Side-chain variants of an antibody Fv against a DUF1257 protein

The target is a bacterial DUF1257 domain-containing protein: MSHFTTMTTQLTDPDALRAALADVGYGEVELHDSPQPLYGYQGDVRSDRAHVIVRRAHIGRASNDLGFLHQEDGHYRAVISEYDRRKHDDSWLARLTARHAYHLTTDTLAAQGFTLTEETTERDGTVRMVLRRFQ

The starting Fv, numbered sequentially along each chain, is: VH: QITLKESGPTLVKPTQTLTLTCSFSGFSLSEERTMVGWIRQPPGKALEWLALIAANDAKGHTTSLKTRLTISKDTSKNQVVLTMTNMDPVDTATYYCAREKYSISGRIFSVYIWGQGTTVTVSS VL: ELVLTQPPSVSAAPGQKVTISCSGSSSNIGLYGVSWYQQLPGTAPKLLIYDNKYRPSGIPDRFSGSKSGTSATLGITGLQTGDEADYYCGTLDAQTPTAVFGGGTELTVL

All structures and binding outcomes described here are computed, not measured.

The first variant combines VH R33K and VH I104S. VH Arg33 forms salt bridges with target Asp13 and Asp107, while VH Ile104 lies against target Thr106, Leu109, Ala110 and Leu116. The predicted effect on binding is a large reduction, so the starting Fv remains the working design. No reliable pose emerges. Lysine may bridge the aspartates less well, and serine offers little hydrophobic surface, but their effects cannot be separated.

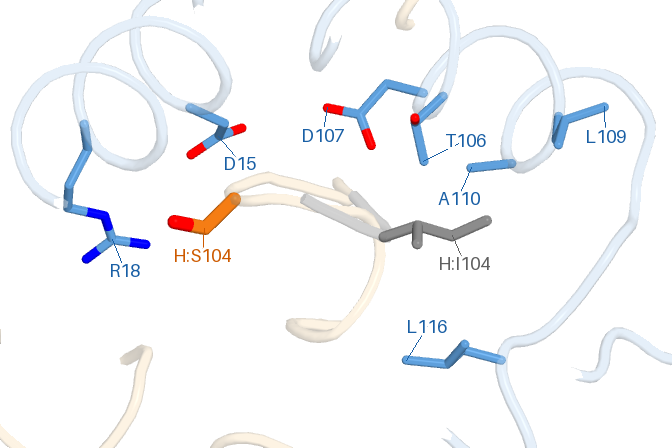
VH I104S is laid onto the earlier pose, with the old side chain gray, the new one orange, and target residues including Thr106, Leu109, Ala110 and Leu116 blue. Here and below, any dashes link polar atoms that lie close in one sampled model; only those that persist from model to model count as bonds in the text.

VH L52I alters a CDR-H2 residue resting on target Phe134, and VH I108M a CDR-H3 residue that grazes target Asp15 and Arg18. For this variant, predicted binding deteriorates sharply. The complex cannot be modelled with confidence, so contacts do not explain why such conservative mutations cost so much.

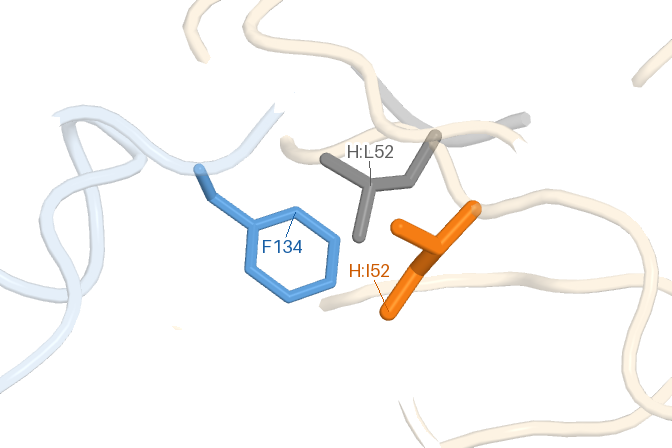
VH L52I is shown with target Phe134.

VH A54F enlarges a CDR-H2 residue that only just reaches target Ala111. The mutation is predicted to stabilize the complex and enters the working design. The ring packs against target Ala111, Gly113 and Phe134. Covering this nonpolar patch probably outweighs the contacts lost by neighbouring VH Leu52, Asn56 and Ala58.

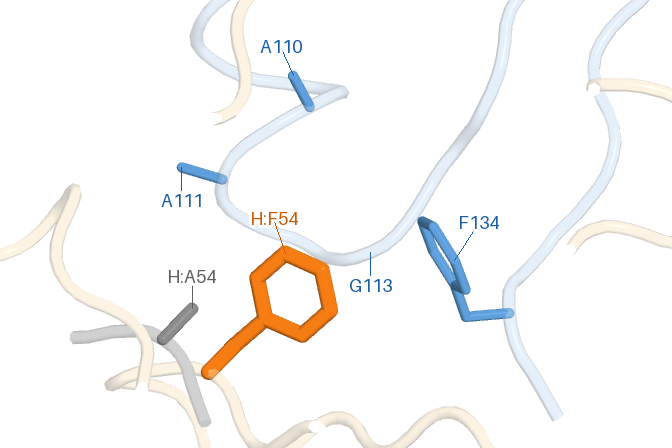
VH A54F is shown with target Ala110, Ala111, Gly113 and Phe134.

VL Q95S shortens a CDR-L3 residue that hydrogen-bonds to target Arg132 through both backbone and side chain. Predicted binding moves downward, and the variant is set aside. Serine keeps only the backbone bond, presumably because it lacks the reach of glutamine, and several other contacts rearrange.

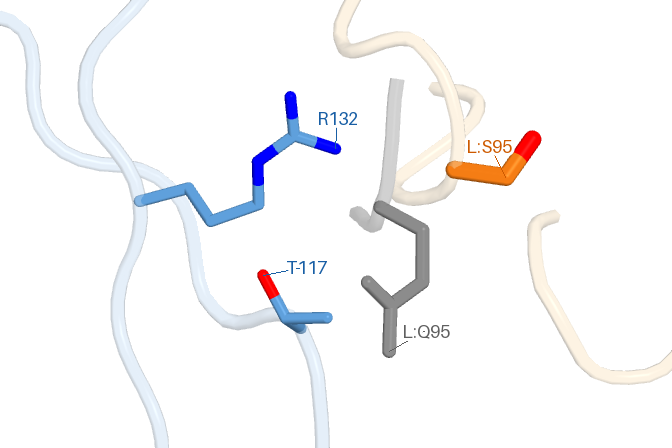
VL Q95S is shown with target Thr117 and Arg132.

VH N56T changes a residue touching target Gln112, while VL Y32L replaces a CDR-L1 tyrosine bonded to the backbone of target Leu116. The pair is expected to impair binding and is not kept. VH Thr56 adds packing and a hydrogen bond at target Ala111, but VL Leu32 makes no lasting contact. Losing the tyrosine's bond may cost more than the threonine supplies.

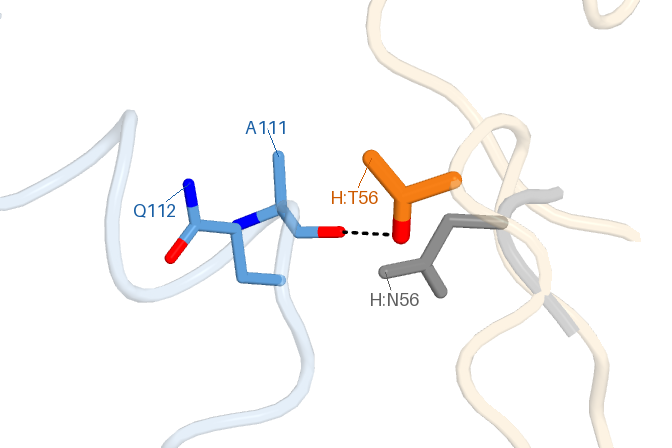
VH N56T is shown with target Ala111 and Gln112.

VH F54H alters the ring on target Ala111, Gly113 and Phe134, and VH S105N a CDR-H3 serine that touches target His103 and hydrogen-bonds to target Asp107. Against the working design, the variant is predicted to be far worse. It has no dependable pose. Histidine may be too polar for its patch, or asparagine too large beside the target helix.

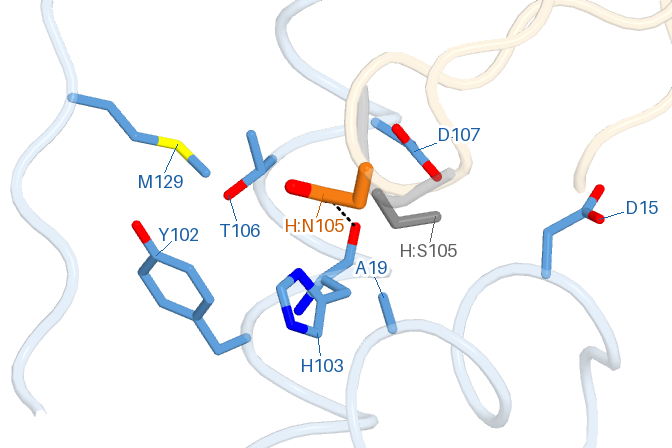
VH S105N is shown with target residues including His103, Thr106 and Asp107.

VH N56L and VH A58F make CDR-H2 more hydrophobic. The asparagine rests on target Gln112, and the alanine brushes target Gln112 and Gly113. The computed effect on binding is roughly neutral, and the working design stands. VH Leu56 meets target Ala111 and VH Phe58 meets target Gln112 and Arg133, but VH Tyr102 leaves target Phe134, so gains and losses may cancel.

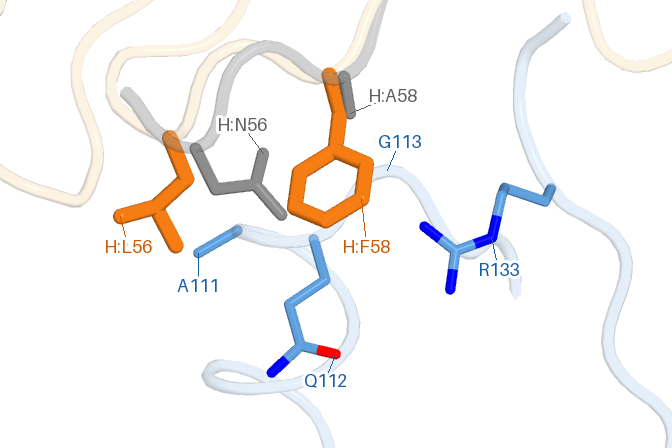
VH A58F and VH N56L are shown with target Ala111, Gln112, Gly113 and Arg133.

VH G106I adds a side chain at a CDR-H3 position with no stable contact, while VL Q95S again shortens the glutamine bonded to target Arg132. For this variant, predicted binding improves, and both mutations are carried forward. VH Ile106 packs against target Asp15 and Arg18, and VH Lys101 gains a salt bridge to that aspartate. VL Ser95 keeps only its backbone bond. Since VL Q95S alone is unfavorable in the same background, the isoleucine probably supplies the gain.

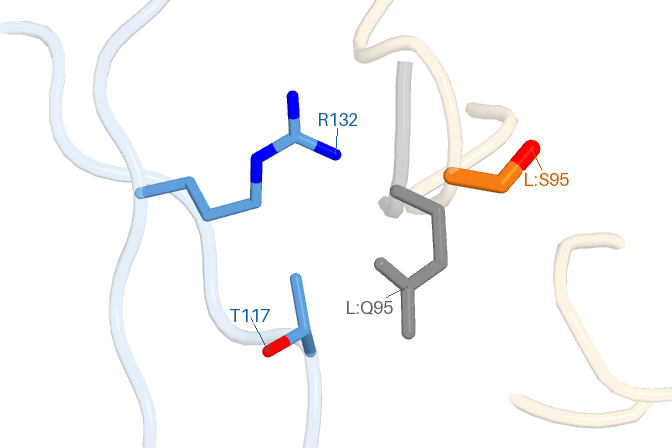
VL Q95S is shown beside target Thr117 and Arg132.

VL D51Y replaces the CDR-L2 aspartate that forms a salt bridge with target Arg18. The modelled outcome is a less stable complex, so the aspartate stays. Tyrosine finds no steady partner, and VH Lys101 and Ile106 lose contact with target Asp15. The missing charge pair is the likeliest cause.

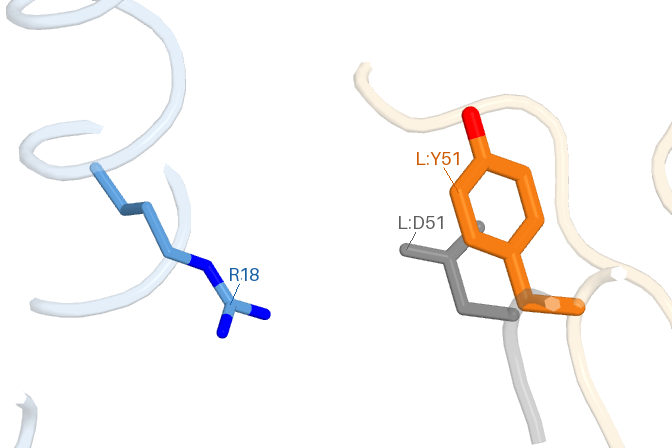
VL D51Y is shown with target Arg18.

VH K59T changes a lysine that skims target Phe134 and Gln135, and VH S103N a serine hydrogen-bonded to target Asp107. Predicted binding moves steeply downward. VH Thr59 remains peripheral, while VH Asn103 bonds to target Asp107 and the backbone of target His103. These contacts do not explain the drop, although the larger residue may disturb others: VH Arg33 loses target Asp13, and VH Ile104 loses target Thr106.

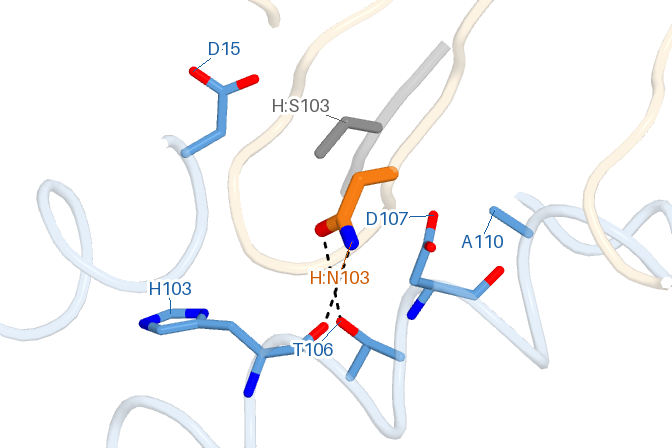
VH S103N is shown with target residues including His103, Thr106 and Asp107.

VH Y102Q is paired with VL A94Y. The CDR-H3 tyrosine lies against target Ala110, Phe114, Thr115 and Phe134 and bonds to the Phe114 backbone, while the CDR-L3 alanine touches target Thr117. Together the mutations are expected to impair binding severely. VL Tyr94 still touches target Thr117, and VH Gln102 adds hydrogen bonds but no longer packs against either target phenylalanine. Polar bonds may be a poor substitute for hydrophobic burial here, though the added VL bulk could also contribute.

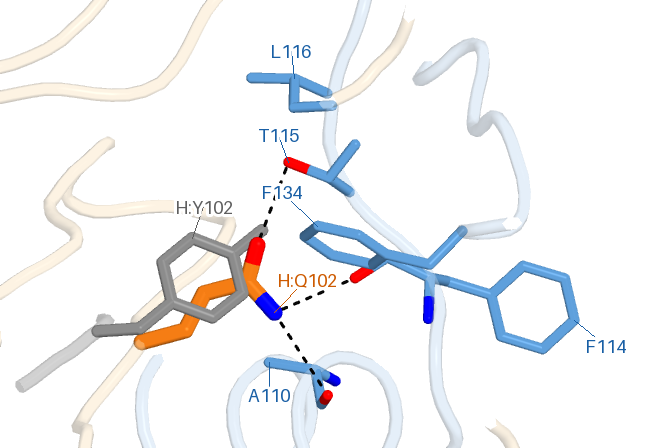
VH Y102Q is shown with target Ala110, Phe114, Thr115, Leu116 and Phe134.

VH Y102F removes just the hydroxyl that bonds to target Phe114, and VL Y54R replaces a CDR-L2 tyrosine bonded to target Arg18 and the backbone of target Val29. Compared with the working design, the variant is predicted to be better and takes its place. VH Phe102 retains the ring's packing, suggesting that the hydroxyl is dispensable. VL Arg54 keeps the backbone bond and reaches target Leu31, despite lying near the like charge of target Arg18. Either mutation could account for the gain.

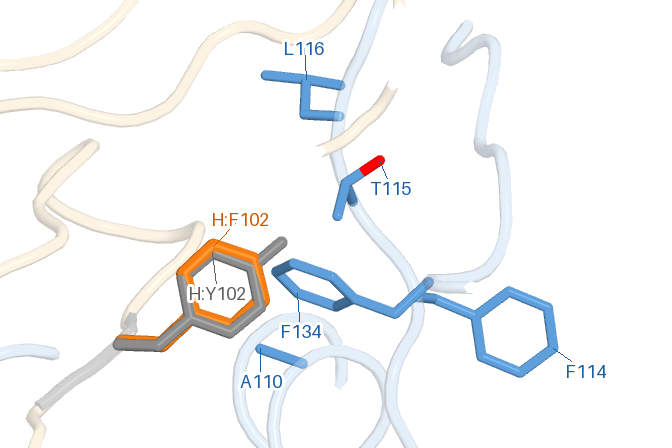
VH Y102F is shown with target Ala110, Phe114, Thr115, Leu116 and Phe134.

VH F102L removes the ring on target Ala110, Phe114, Thr115 and Phe134, and VH S105Q lengthens a serine bonded to target Asp107. Judged against the working design, the predicted effect is a large reduction in binding. VH Leu102 touches only target Ala110, and VH Gln105 keeps the backbone bond to target Asp107 but loses the side-chain bond. Reduced packing, the missing bond or both may be responsible.

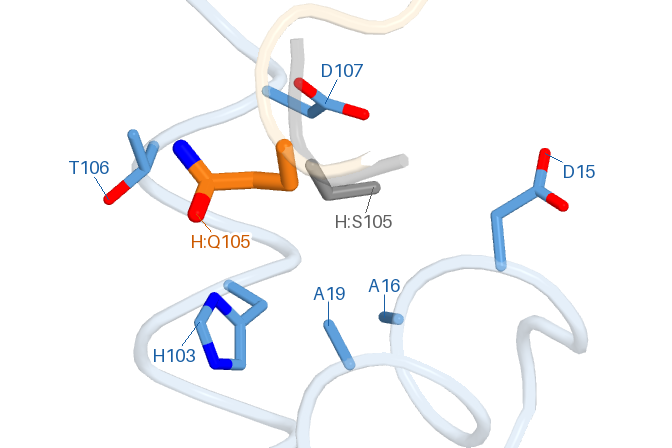
VH S105Q is shown with target residues including Asp15, His103 and Asp107.

VH N56D places a charge at the position touching target Gln112, while VH R107Y removes an arginine that lies on target Leu116 and pairs with target Glu119. For this variant, computed binding deteriorates greatly. No trustworthy pose results, but adding an acid and removing a base plausibly both work against an acidic target surface.

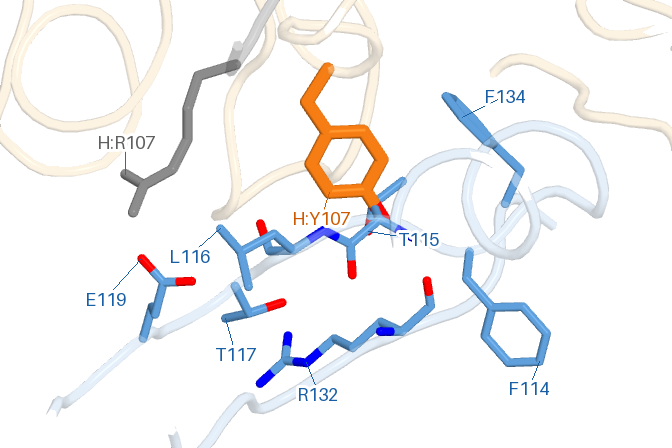
VH R107Y is laid onto the earlier pose, with target residues including Leu116, Thr117 and Glu119.

VH S103N is next combined with VL Y32S, replacing residues that hydrogen-bond to target Asp107 and the target Leu116 backbone, respectively. The predicted outcome is a strongly destabilized complex. Neither new residue holds a contact, and VH Phe102 and Ile106 lose some packing. The two original bonds may help to seat the surrounding loops.

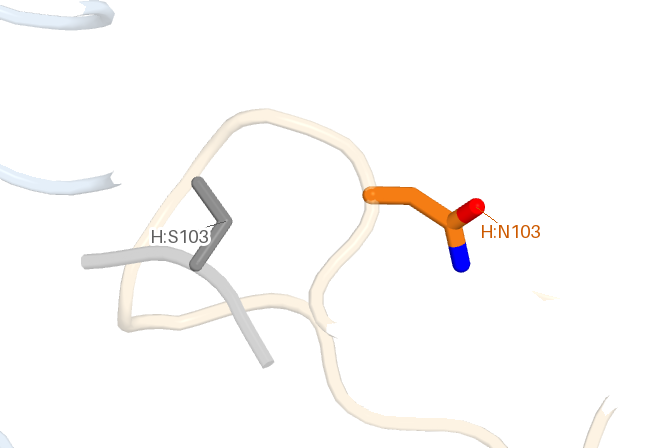
VH S103N is shown with the old binder laid onto the new pose and no target residue close enough to draw.

VH F54R replaces the ring on target Ala111, Gly113 and Phe134, and VL R54Q the arginine contacting target Arg18, Val29 and Leu31. The direction of predicted binding is sharply downward. The pose is uncertain, but a charge on the nonpolar patch is a plausible cause, as is lost VL contact.

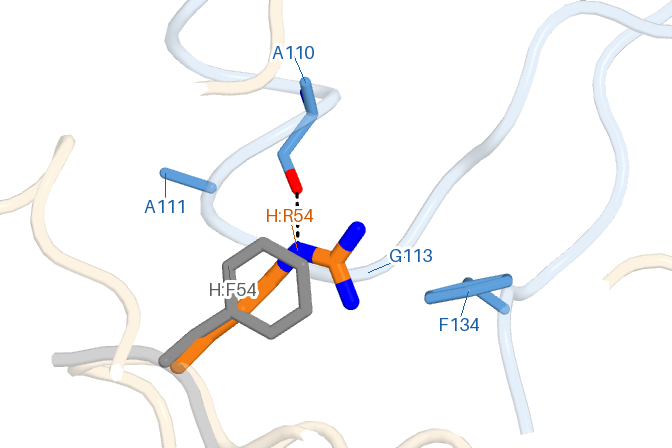
VH F54R is shown with target Ala110, Ala111, Gly113 and Phe134.

VH F102L, now alone, replaces the ring against target Ala110, Phe114, Thr115 and Phe134. It is expected to make little difference to binding, and phenylalanine is retained. Leucine touches only target Ala110, yet a smaller hydrophobic residue apparently suffices. The earlier loss with VH F102L and S105Q therefore probably stems from the glutamine, alone or in combination.

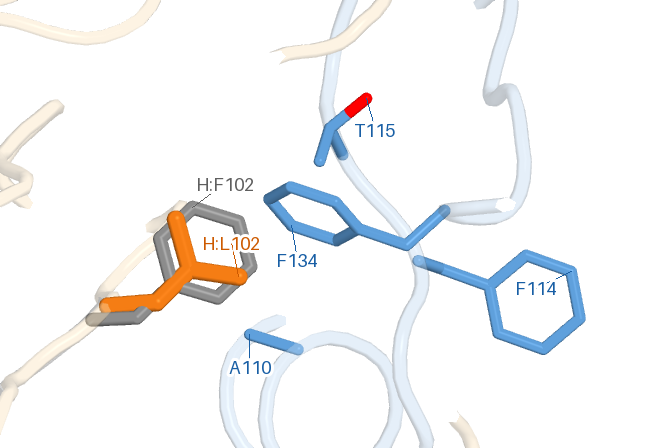
VH F102L is shown with target Ala110, Phe114, Thr115 and Phe134.

The best design carries VH A54F, Y102F and G106I with VL Y54R and Q95S. Its interface is modelled confidently, and it is predicted to bind far better than the starting Fv: VH: QITLKESGPTLVKPTQTLTLTCSFSGFSLSEERTMVGWIRQPPGKALEWLALIFANDAKGHTTSLKTRLTISKDTSKNQVVLTMTNMDPVDTATYYCAREKFSISIRIFSVYIWGQGTTVTVSS VL: ELVLTQPPSVSAAPGQKVTISCSGSSSNIGLYGVSWYQQLPGTAPKLLIYDNKRRPSGIPDRFSGSKSGTSATLGITGLQTGDEADYYCGTLDASTPTAVFGGGTELTVL

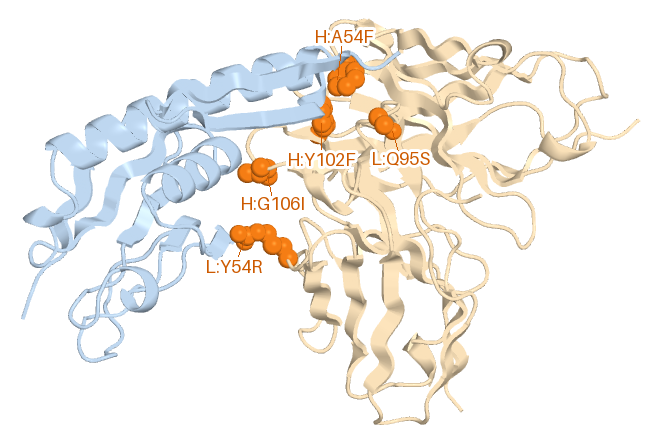
The final complex is shown with the target pale blue, the binder pale orange and the side chains that differ from the start as orange spheres.

The predictions favor hydrophobic side chains over the target surface formed by Ala110, Ala111, Gly113, Phe114 and Phe134: phenylalanine at VH 54, and phenylalanine or leucine at VH 102. They also favor isoleucine at VH 106, against target Asp15 and Arg18, and aspartate at VL 51 to pair with that arginine. Arginine is accommodated at VL 54, whereas serine at VL 95 appears to be a passenger, since glutamine is preferred in the direct comparison.

Evidence from paired mutations is less specific, but supports keeping small serines at VH 103 and 105 beside target Asp107, VH Ile104 against the helix, VH Arg33 and Arg107 opposite target carboxylates, and VL Tyr32 on the backbone of target Leu116. The predictions argue against enlarging those serines, placing strongly polar or charged side chains at VH 54 or 102, and trading salt bridges for aromatic bulk.